Side-chain swaps in a nanobody modelled against a HicB family antitoxin

The target is a HicB family antitoxin from a type II toxin-antitoxin system of Desulfonatronum, possibly a single domain of the full protein. The site considered here comprises a loop leading into a β-strand, together with a neighbouring helix, and presents both acidic and hydrophobic side chains.

Target sequence: MQTLEYKNYMARVDFDARDNILVGRITEIEDMVSFHASTTEELNVAFVEAVEDYLSTCKAMGKPPSRTMSDKVTI

The binder is a 116-residue nanobody (VHH), numbered sequentially along its chain. At the outset it has no reliable placement on the target.

Starting nanobody sequence: EVQLVESGGGLVQAGGSLRLSCAASGSTSNIRIMGWYRQAPGKQRVVVASISSGGTLLYSNSVKGRFTISRDNAKNTVYLQMNSLKPEDTAVYYCWLLTRGGIDYWGQGTQVTVSS

Modelled complex:
Amino acid sequence: MQTLEYKNYMARVDFDARDNILVGRITEIEDMVSFHASTTEELNVAFVEAVEDYLSTCKAMGKPPSRTMSDKVTI
Amino acid sequence: EVQLVESGGGLVQAGGSLRLSCAASGSTSNIRIMGWYRQAPGKQRVVVASISSGGTLLYSNSVKGRFTISRDNAKNTVYLQMNSLKPEDTAVYYCWLLTRGGIDYWGQGTQVTVSS
Repeated sequence: MQTLEYKNYMARVDFDARDNILVGRITEIEDMVSFHASTTEELNVAFVEAVEDYLSTCKAMGKPPSRTMSDKVTI
Repeated sequence: EVQLVESGGGLVQAGGSLRLSCAASGSTSNIRIMGWYRQAPGKQRVVVASISSGGTLLYSNSVKGRFTISRDNAKNTVYLQMNSLKPEDTAVYYCWLLTRGGIDYWGQGTQVTVSS
């Protein structure tokens, strides 16, 4: 399991050996955002695109984006 | 140019289910988002659910857990499975599609009426 971070969003990444692909999901938010890639280089690009897609989709739909766990914890 | 055809609306009793379909035809190679809006009488059209090519599924809070959006990529068709329907879900439901170039398209709408 690997984790990625972009614009304060985090993703959990798992390897699907059945289909030989990397599968990612943005974690600690209410909305469902997933992505996939064949290589680790492609995975980072796919993650950045998924976060940007999520933010622009929220704006287009008039829905405020969910906050991450890091946004909820302020000291 | 893209055409959207909705189907599956109708009259149903509270607690029931309906499945809406929206088929996209024409120049469909650049679809970024497909989804559903609804407009209740006297109110503004509001988002219900969307599915993006980038992996995002969004639901309005009022339908989360009851409605499920899905897509058949081979047919360029989006579906809205509506369960546990309530009278407040009564509205005209519009299919909506956004291209990667920023052009959007709307269906003609399908009436969903939920009686108590």

All structures and outcomes below are model predictions, and none has been checked by experiment. Every swap is in the nanobody, and each design is made from, and compared with, the best design so far.

1. S52D, G54I and Y59F, all in CDR2, are together predicted to diminish binding. They add an acid, replace a flexible glycine with a branched side chain and remove a hydroxyl group. Neither this design nor its parent docks convincingly, so contacts cannot explain the decline.

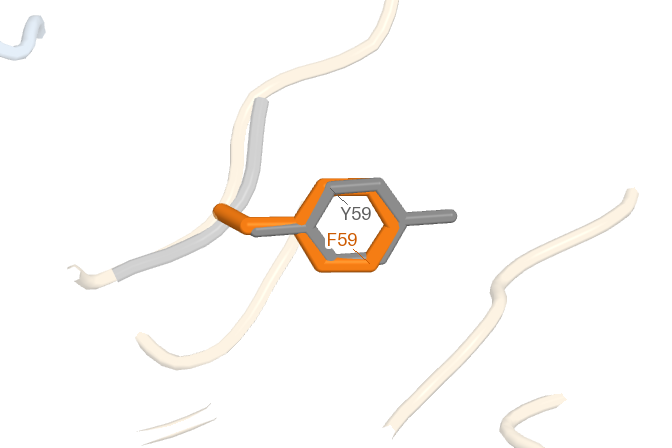
Y59F, with the old binder laid onto the new pose and no target residue near enough to draw; close-ups show old side chains in gray, new ones in orange and target residues in blue. The close-ups each come from a single predicted structure, whose polar contacts are dashed; the discussion ignores those that don't recur across predictions.

2. With S52I, G54A and G55P in CDR2, the design is inferior by the score. Losing both glycines, one to proline, probably restricts the turn of this loop, and isoleucine removes a hydrogen-bonding group. The placement remains uncertain, and no single swap can be blamed.

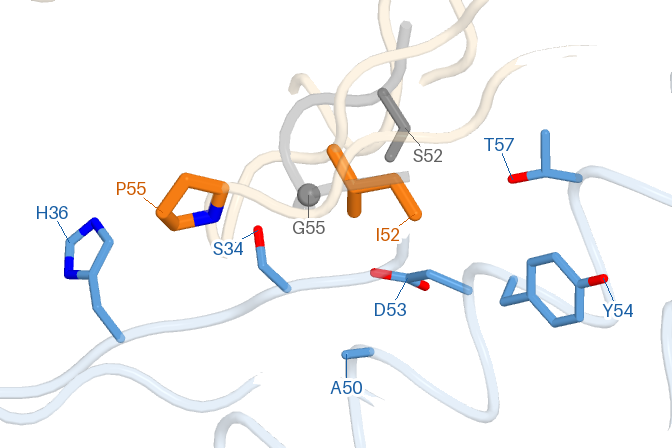
S52I and G55P, with target Ser34, His36, Ala50, Asp53, Tyr54 and Thr57.

3. R32T in CDR1, combined with S52K and T56E in CDR2, is predicted to be damaging. The swaps remove a positive charge from one loop and put long, oppositely charged side chains in place of small hydroxyl-bearing ones in the other. No dependable interface emerges to show which change matters.

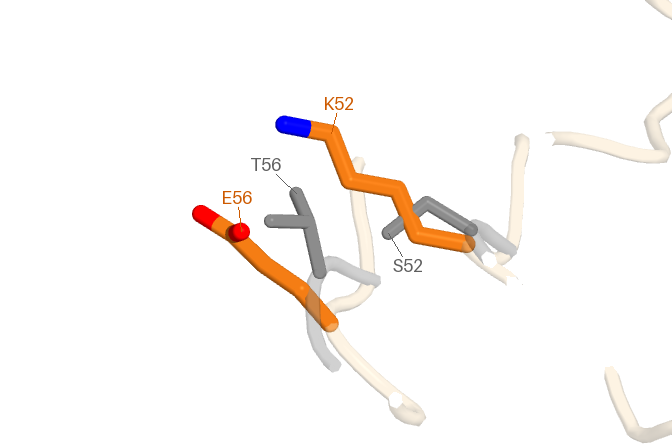
T56E and S52K, with the old binder laid onto the new pose and no target residue in drawing range.

4. The CDR2 swaps S50L, G55N and T56H give a design that is inferior by the score. Each enlarges a small residue, but the model still cannot settle on a binding mode, leaving the cause unresolved. The starting sequence remains the best design so far.

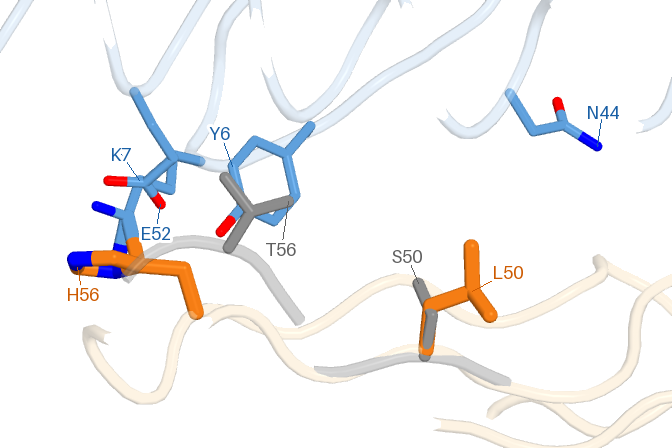
T56H and S50L, with target Tyr6, Lys7, Asn44 and Glu52.

5. R32H alone, in CDR1, is predicted to boost binding. The nanobody now takes up a defined position, with His32 hydrogen-bonded to Asp53 of the target helix. Nanobody Ile33 and Thr56 also meet Asp53, while the backbones of Leu57 and Tyr59 pair with target Ser34 and Met32, as adjacent strands do in a β-sheet. Arginine might seem the natural partner for an aspartate, so the result suggests that the reach and shape of the hydrogen-bond donor matter more than positive charge. R32H is carried forward.

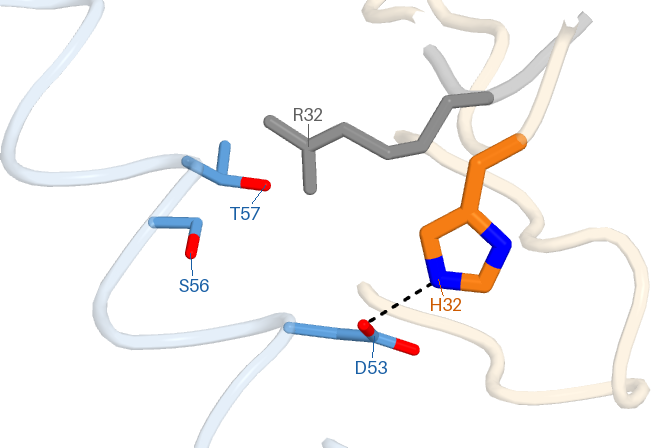
R32H, with target Asp53, Ser56 and Thr57.

6. H32E, at the same CDR1 position, is predicted to diminish binding sharply. The defined placement disappears, and with it the histidine's hydrogen bond to target Asp53. Glutamate is normally unable to donate such a bond, and its negative charge would be expected to repel the aspartate.

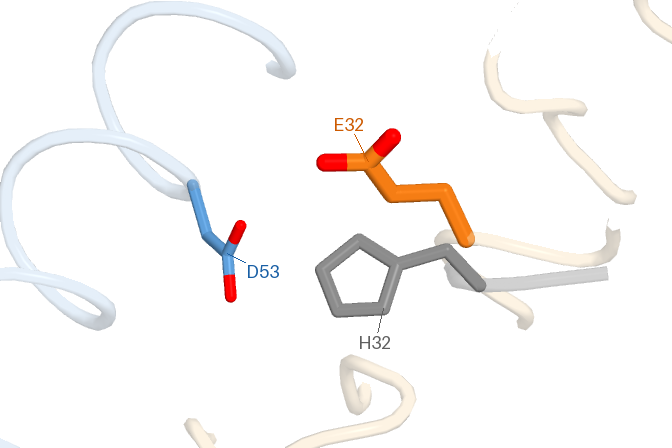
H32E, with target Asp53.

7. The single CDR2 swap L58Y is far inferior by the score. Leu58 lies against target Asp31, Tyr54 and Thr57, between the two nanobody residues that pair with the target strand. With tyrosine there, the complex is no longer reliably modelled. The larger ring may be hard to accommodate in this particular sequence background, although no clash is established.

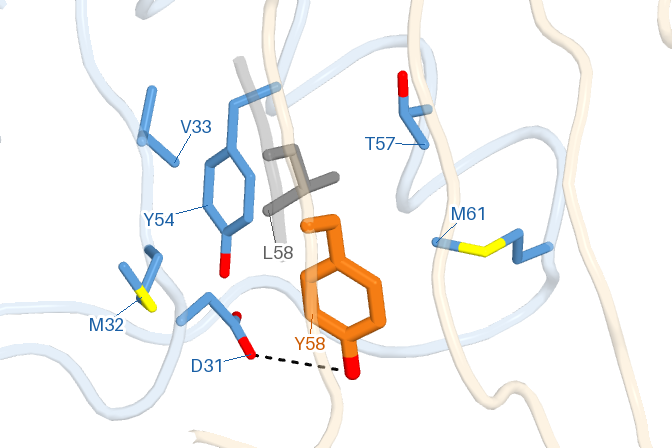
L58Y, with target Asp31, Met32, Val33, Tyr54, Thr57 and Met61.

8. G54E, G55T and Y59F in CDR2 are jointly predicted to be severely damaging. In the parent, Gly54 grazes target His36 and Glu49, Gly55 skims the strand from Ser34 to His36, and Tyr59 rests on Met32. The new design has no trustworthy placement. An acid near Glu49 and a branched side chain in the turn are both plausible liabilities, but they are not tested separately.

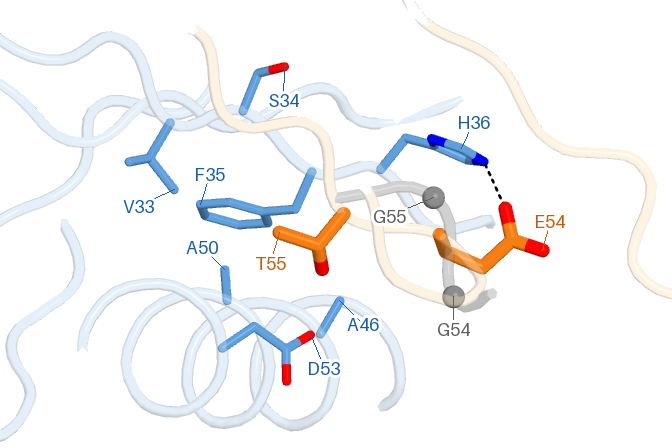
G55T and G54E, with target Ser34, Phe35, His36, Ala50 and Asp53 among the residues drawn.

9. Combining G55V, T56D and L57R in CDR2 is predicted to diminish binding greatly. Thr56 of the parent sits against target Ala50 and hydrogen-bonds to Asp53, while the Leu57 backbone bonds to Ser34. The docked arrangement is lost after the swaps. Aspartate at position 56 would replace a donor with a like charge beside Asp53, a likely contributor, though the other two swaps may share the cost.

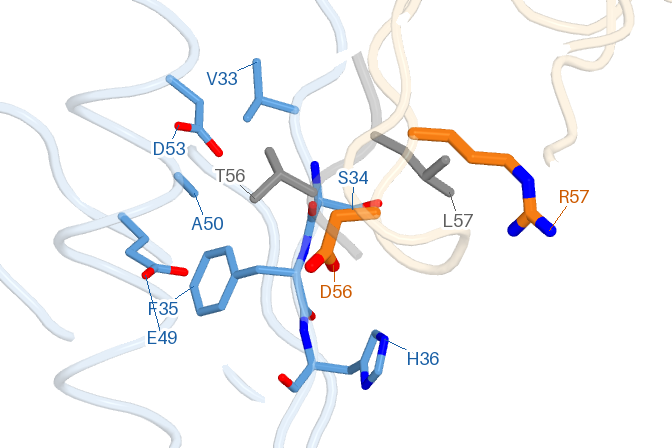
T56D and L57R, with the variant laid onto the earlier design's pose near target Ser34, His36, Ala50 and Asp53.

10. I33F in CDR1 makes the design much inferior by the score. Ile33 fits against target Asp53, whereas the phenylalanine design finds no settled position. Both side chains are hydrophobic, so the difference probably lies in size and shape, with too little room for a ring beside the helix.

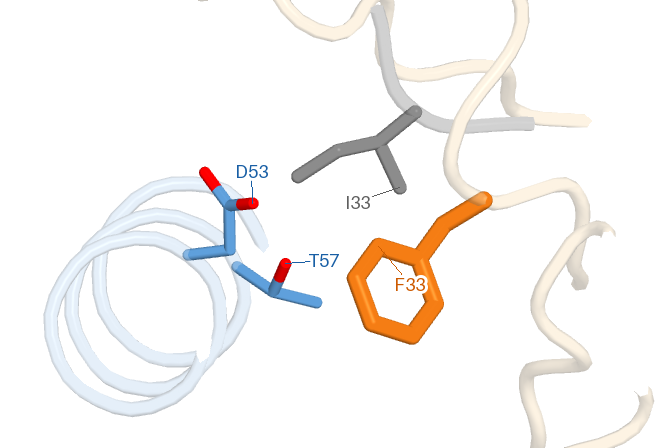
I33F, with target Asp53 and Thr57.

11. I33V in CDR1, with G54S and Y59F in CDR2, is predicted to be highly damaging. Although each swap is chemically modest, the interface is no longer defined. Valine shortens the side chain that meets target Asp53, serine adds a hydroxyl near Glu49, and phenylalanine removes one from the ring lying on Met32. Weaker packing at position 33 is one possible cause, but it is not isolated.

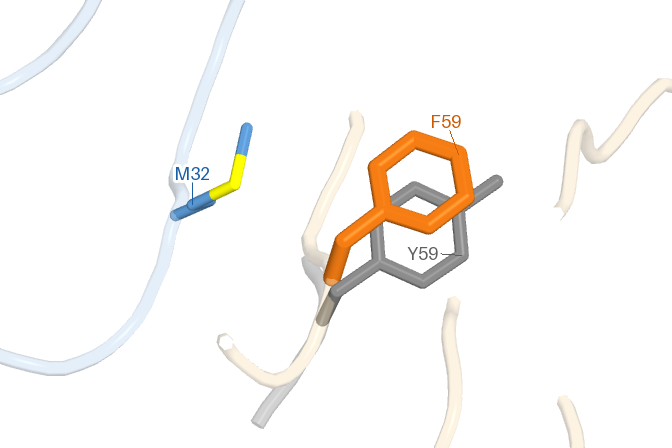
Y59F, with target Met32.

12. G54S in CDR2 and D104N in CDR3 are together predicted to be advantageous. Where glycine only brushes target Glu49, Ser54 lies against it and forms a hydrogen bond. Asn104, like the aspartate before it, makes only glancing contact with Ala60, but it removes a negative charge from a binder facing an acidic site. Nanobody Trp96 and Trp106 gain contact with target Met61, and Leu58 exchanges Asp31 and Thr57 for Val33. This comparison cannot apportion the credit, and both swaps are carried forward.

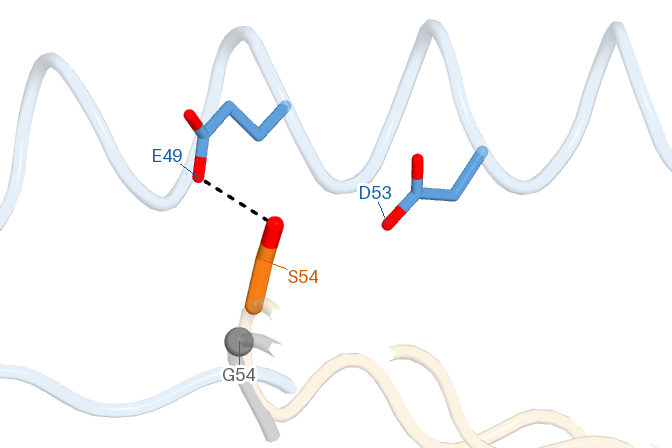
G54S, with target Glu49 and Asp53.

13. H32W in CDR1 is predicted to diminish binding. Tryptophan keeps the hydrogen bond to target Asp53 and adds packing against Asp53 and Ser56. Elsewhere, Ser54 gains a bond to Asp53 but stops packing on Glu49, Leu58 regains target Asp31 and Thr57, and Val47 leaves Thr57. The bulkier ring seems to shift the interface, yet these contacts do not clearly explain the loss. Added contact need not mean a better design.

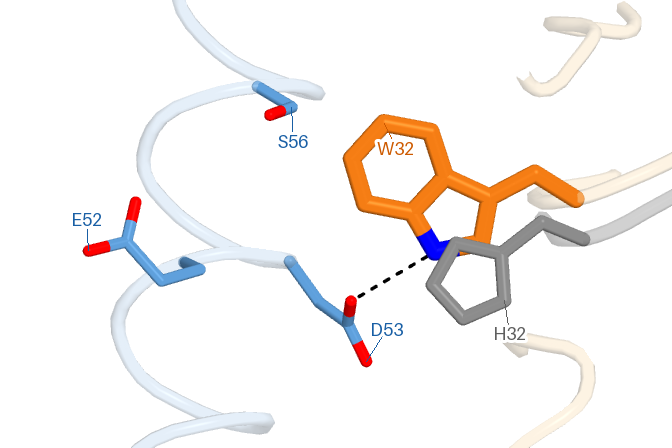
H32W, with target Glu52, Asp53 and Ser56.

14. The CDR2 pair G55R and Y59F is inferior by the score. Arg55 leans on target His36, which glycine hardly reaches, and Phe59 preserves both the backbone bond and the packing with Met32. Ser54 also gains a bond to target Asp53, and Leu58 a contact with Thr57. The contacts thus offer no obvious reason for the decline; strain in the turn or loss of the tyrosine hydroxyl could be responsible.

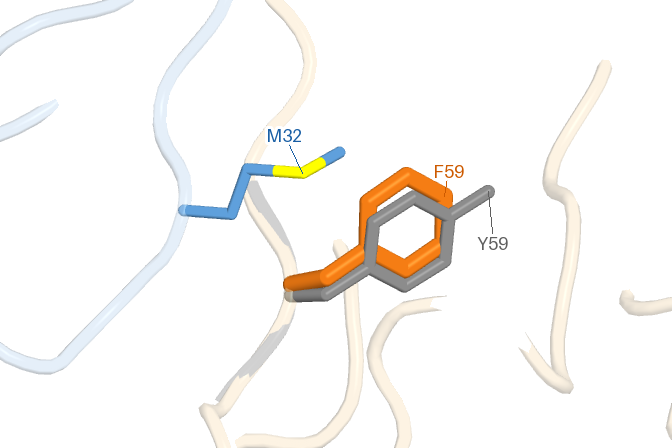
Y59F, with target Met32.

15. H32D in CDR1, together with G55L and L57F in CDR2, is predicted to cause a large drop in binding. The parent's bonds from His32 to target Asp53 and from the Leu57 backbone to Ser34 give way to an uncertain placement. An acid facing Asp53 echoes design 6 and may be enough to account for this, although the added bulk along the target strand could also contribute.

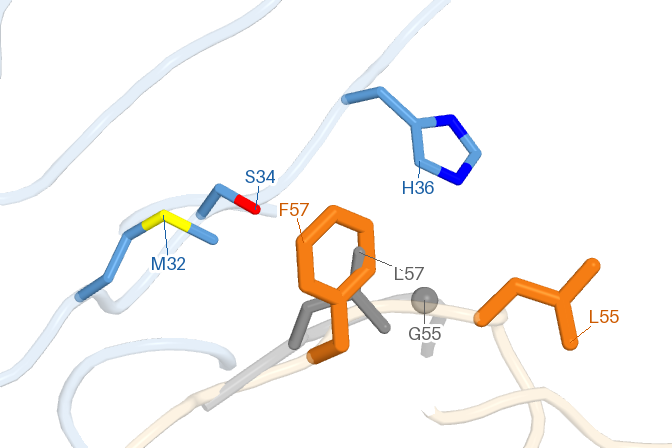
G55L and L57F, with the variant laid onto the earlier design's pose near target Met32, Ser34 and His36.

16. With L58D and Y59L in CDR2 and N104G in CDR3, the design is markedly inferior by the score. Beforehand, Leu58 nestles against target Val33 and Tyr54, Tyr59 covers Met32, and Asn104 just reaches Ala60. Afterwards no reliable complex is obtained. Aspartate would put a charge on a hydrophobic patch close to target Asp31, which seems a likely penalty, but the individual effects are unknown.

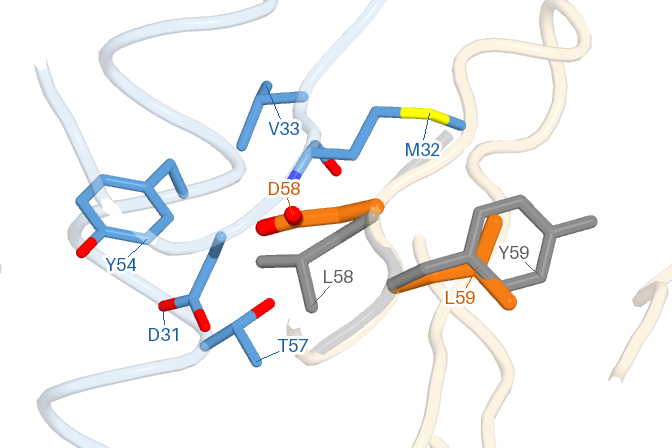
L58D and Y59L, with the variant laid onto the earlier design's pose near target Asp31, Met32, Val33, Tyr54 and Thr57.

17. S54G, which restores the original CDR2 glycine, is predicted to be tolerated, with essentially no change. The hydrogen bond and packing with target Glu49 dwindle to a light touch, and nanobody Val47 loses contact with Thr57. The bond to Glu49 therefore appears dispensable, which points to D104N as the likelier source of the gain in design 12. The best design so far keeps Ser54.

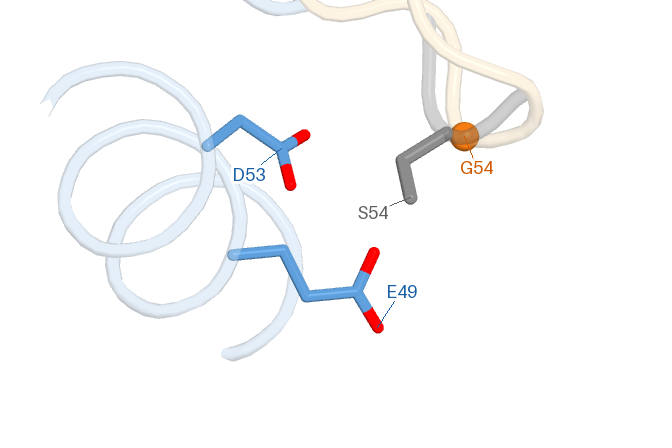
S54G, with target Glu49 and Asp53.

18. L58Y in CDR2, with G102D and I103V in CDR3, is predicted to boost binding. Tyr58 keeps the leucine's contacts with target Val33 and Tyr54, and also reaches Asp31, packing against it and forming a hydrogen bond. Further bonds link nanobody Ser50 to target Thr57, Asn61 to Asp31, and Lys64 to the backbone of Glu30, while Val47 leaves Thr57. Positions 102 and 103 have no persistent target contact before or after. Because L58Y alone fares very badly in design 7, its effect appears to depend on context, whether Ser54 and Asn104 or the accompanying CDR3 swaps. All three swaps are kept.

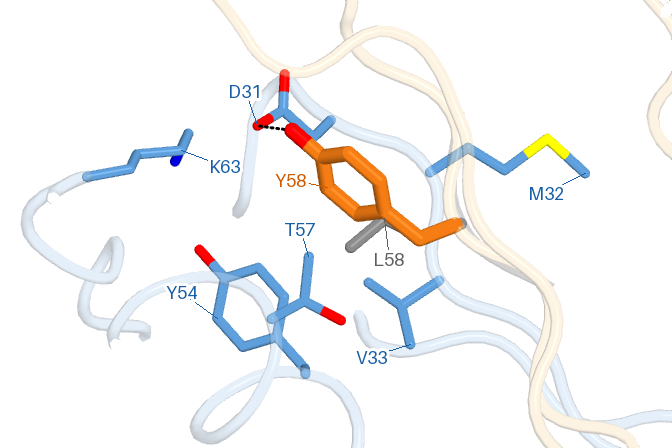
L58Y, with target Asp31, Met32, Val33, Tyr54, Thr57 and Lys63.

Design 18 is the best overall, carrying R32H, G54S, L58Y, G102D, I103V and D104N. It is far superior to the starting nanobody by the score, although confidence in its modelled interface is only moderate.

Final nanobody sequence: EVQLVESGGGLVQAGGSLRLSCAASGSTSNIHIMGWYRQAPGKQRVVVASISSSGTLYYSNSVKGRFTISRDNAKNTVYLQMNSLKPEDTAVYYCWLLTRGDVNYWGQGTQVTVSS

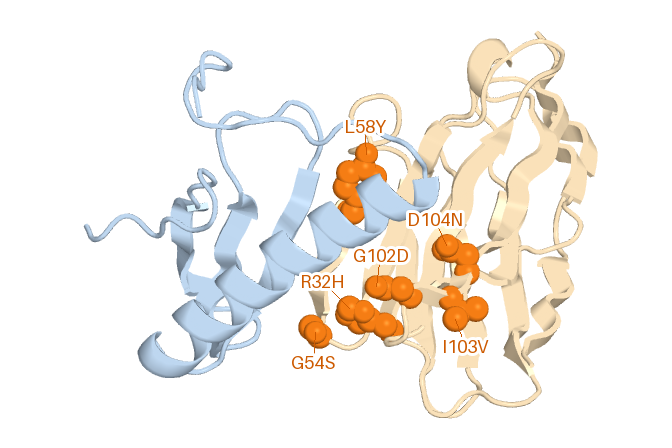
The whole final complex, with the target in pale blue, the nanobody in pale orange and side chains that differ from the start as orange spheres.

The predictions favor a binder that surrounds target Asp53 with compact hydrogen-bonding groups, here His32, Ser52 and Thr56, and packs Ile33 beside it. Histidine is the best residue tried at position 32, ahead of arginine, tryptophan and glutamate. Along the target strand, they favor backbone pairing from nanobody positions 57 and 59 to Ser34 and Met32. Between these, position 58 suits a side chain that covers target Val33 and Tyr54: leucine serves, and tyrosine adds a bond to Asp31 in the right background. Nanobody Tyr37, Val47, Trp96 and Trp106 supply a hydrophobic surface for target Met61, though these positions are not varied.

Position 54 accepts glycine or serine, and asparagine appears preferable to aspartate at 104. The clearest things to avoid are an acid at position 32 and a phenylalanine ring at 33. Acids at 54, 56 or 58, replacement of Gly55 and replacement of Tyr59 also occur only in designs predicted to bind less well, but always alongside other swaps, so these cautions are less certain.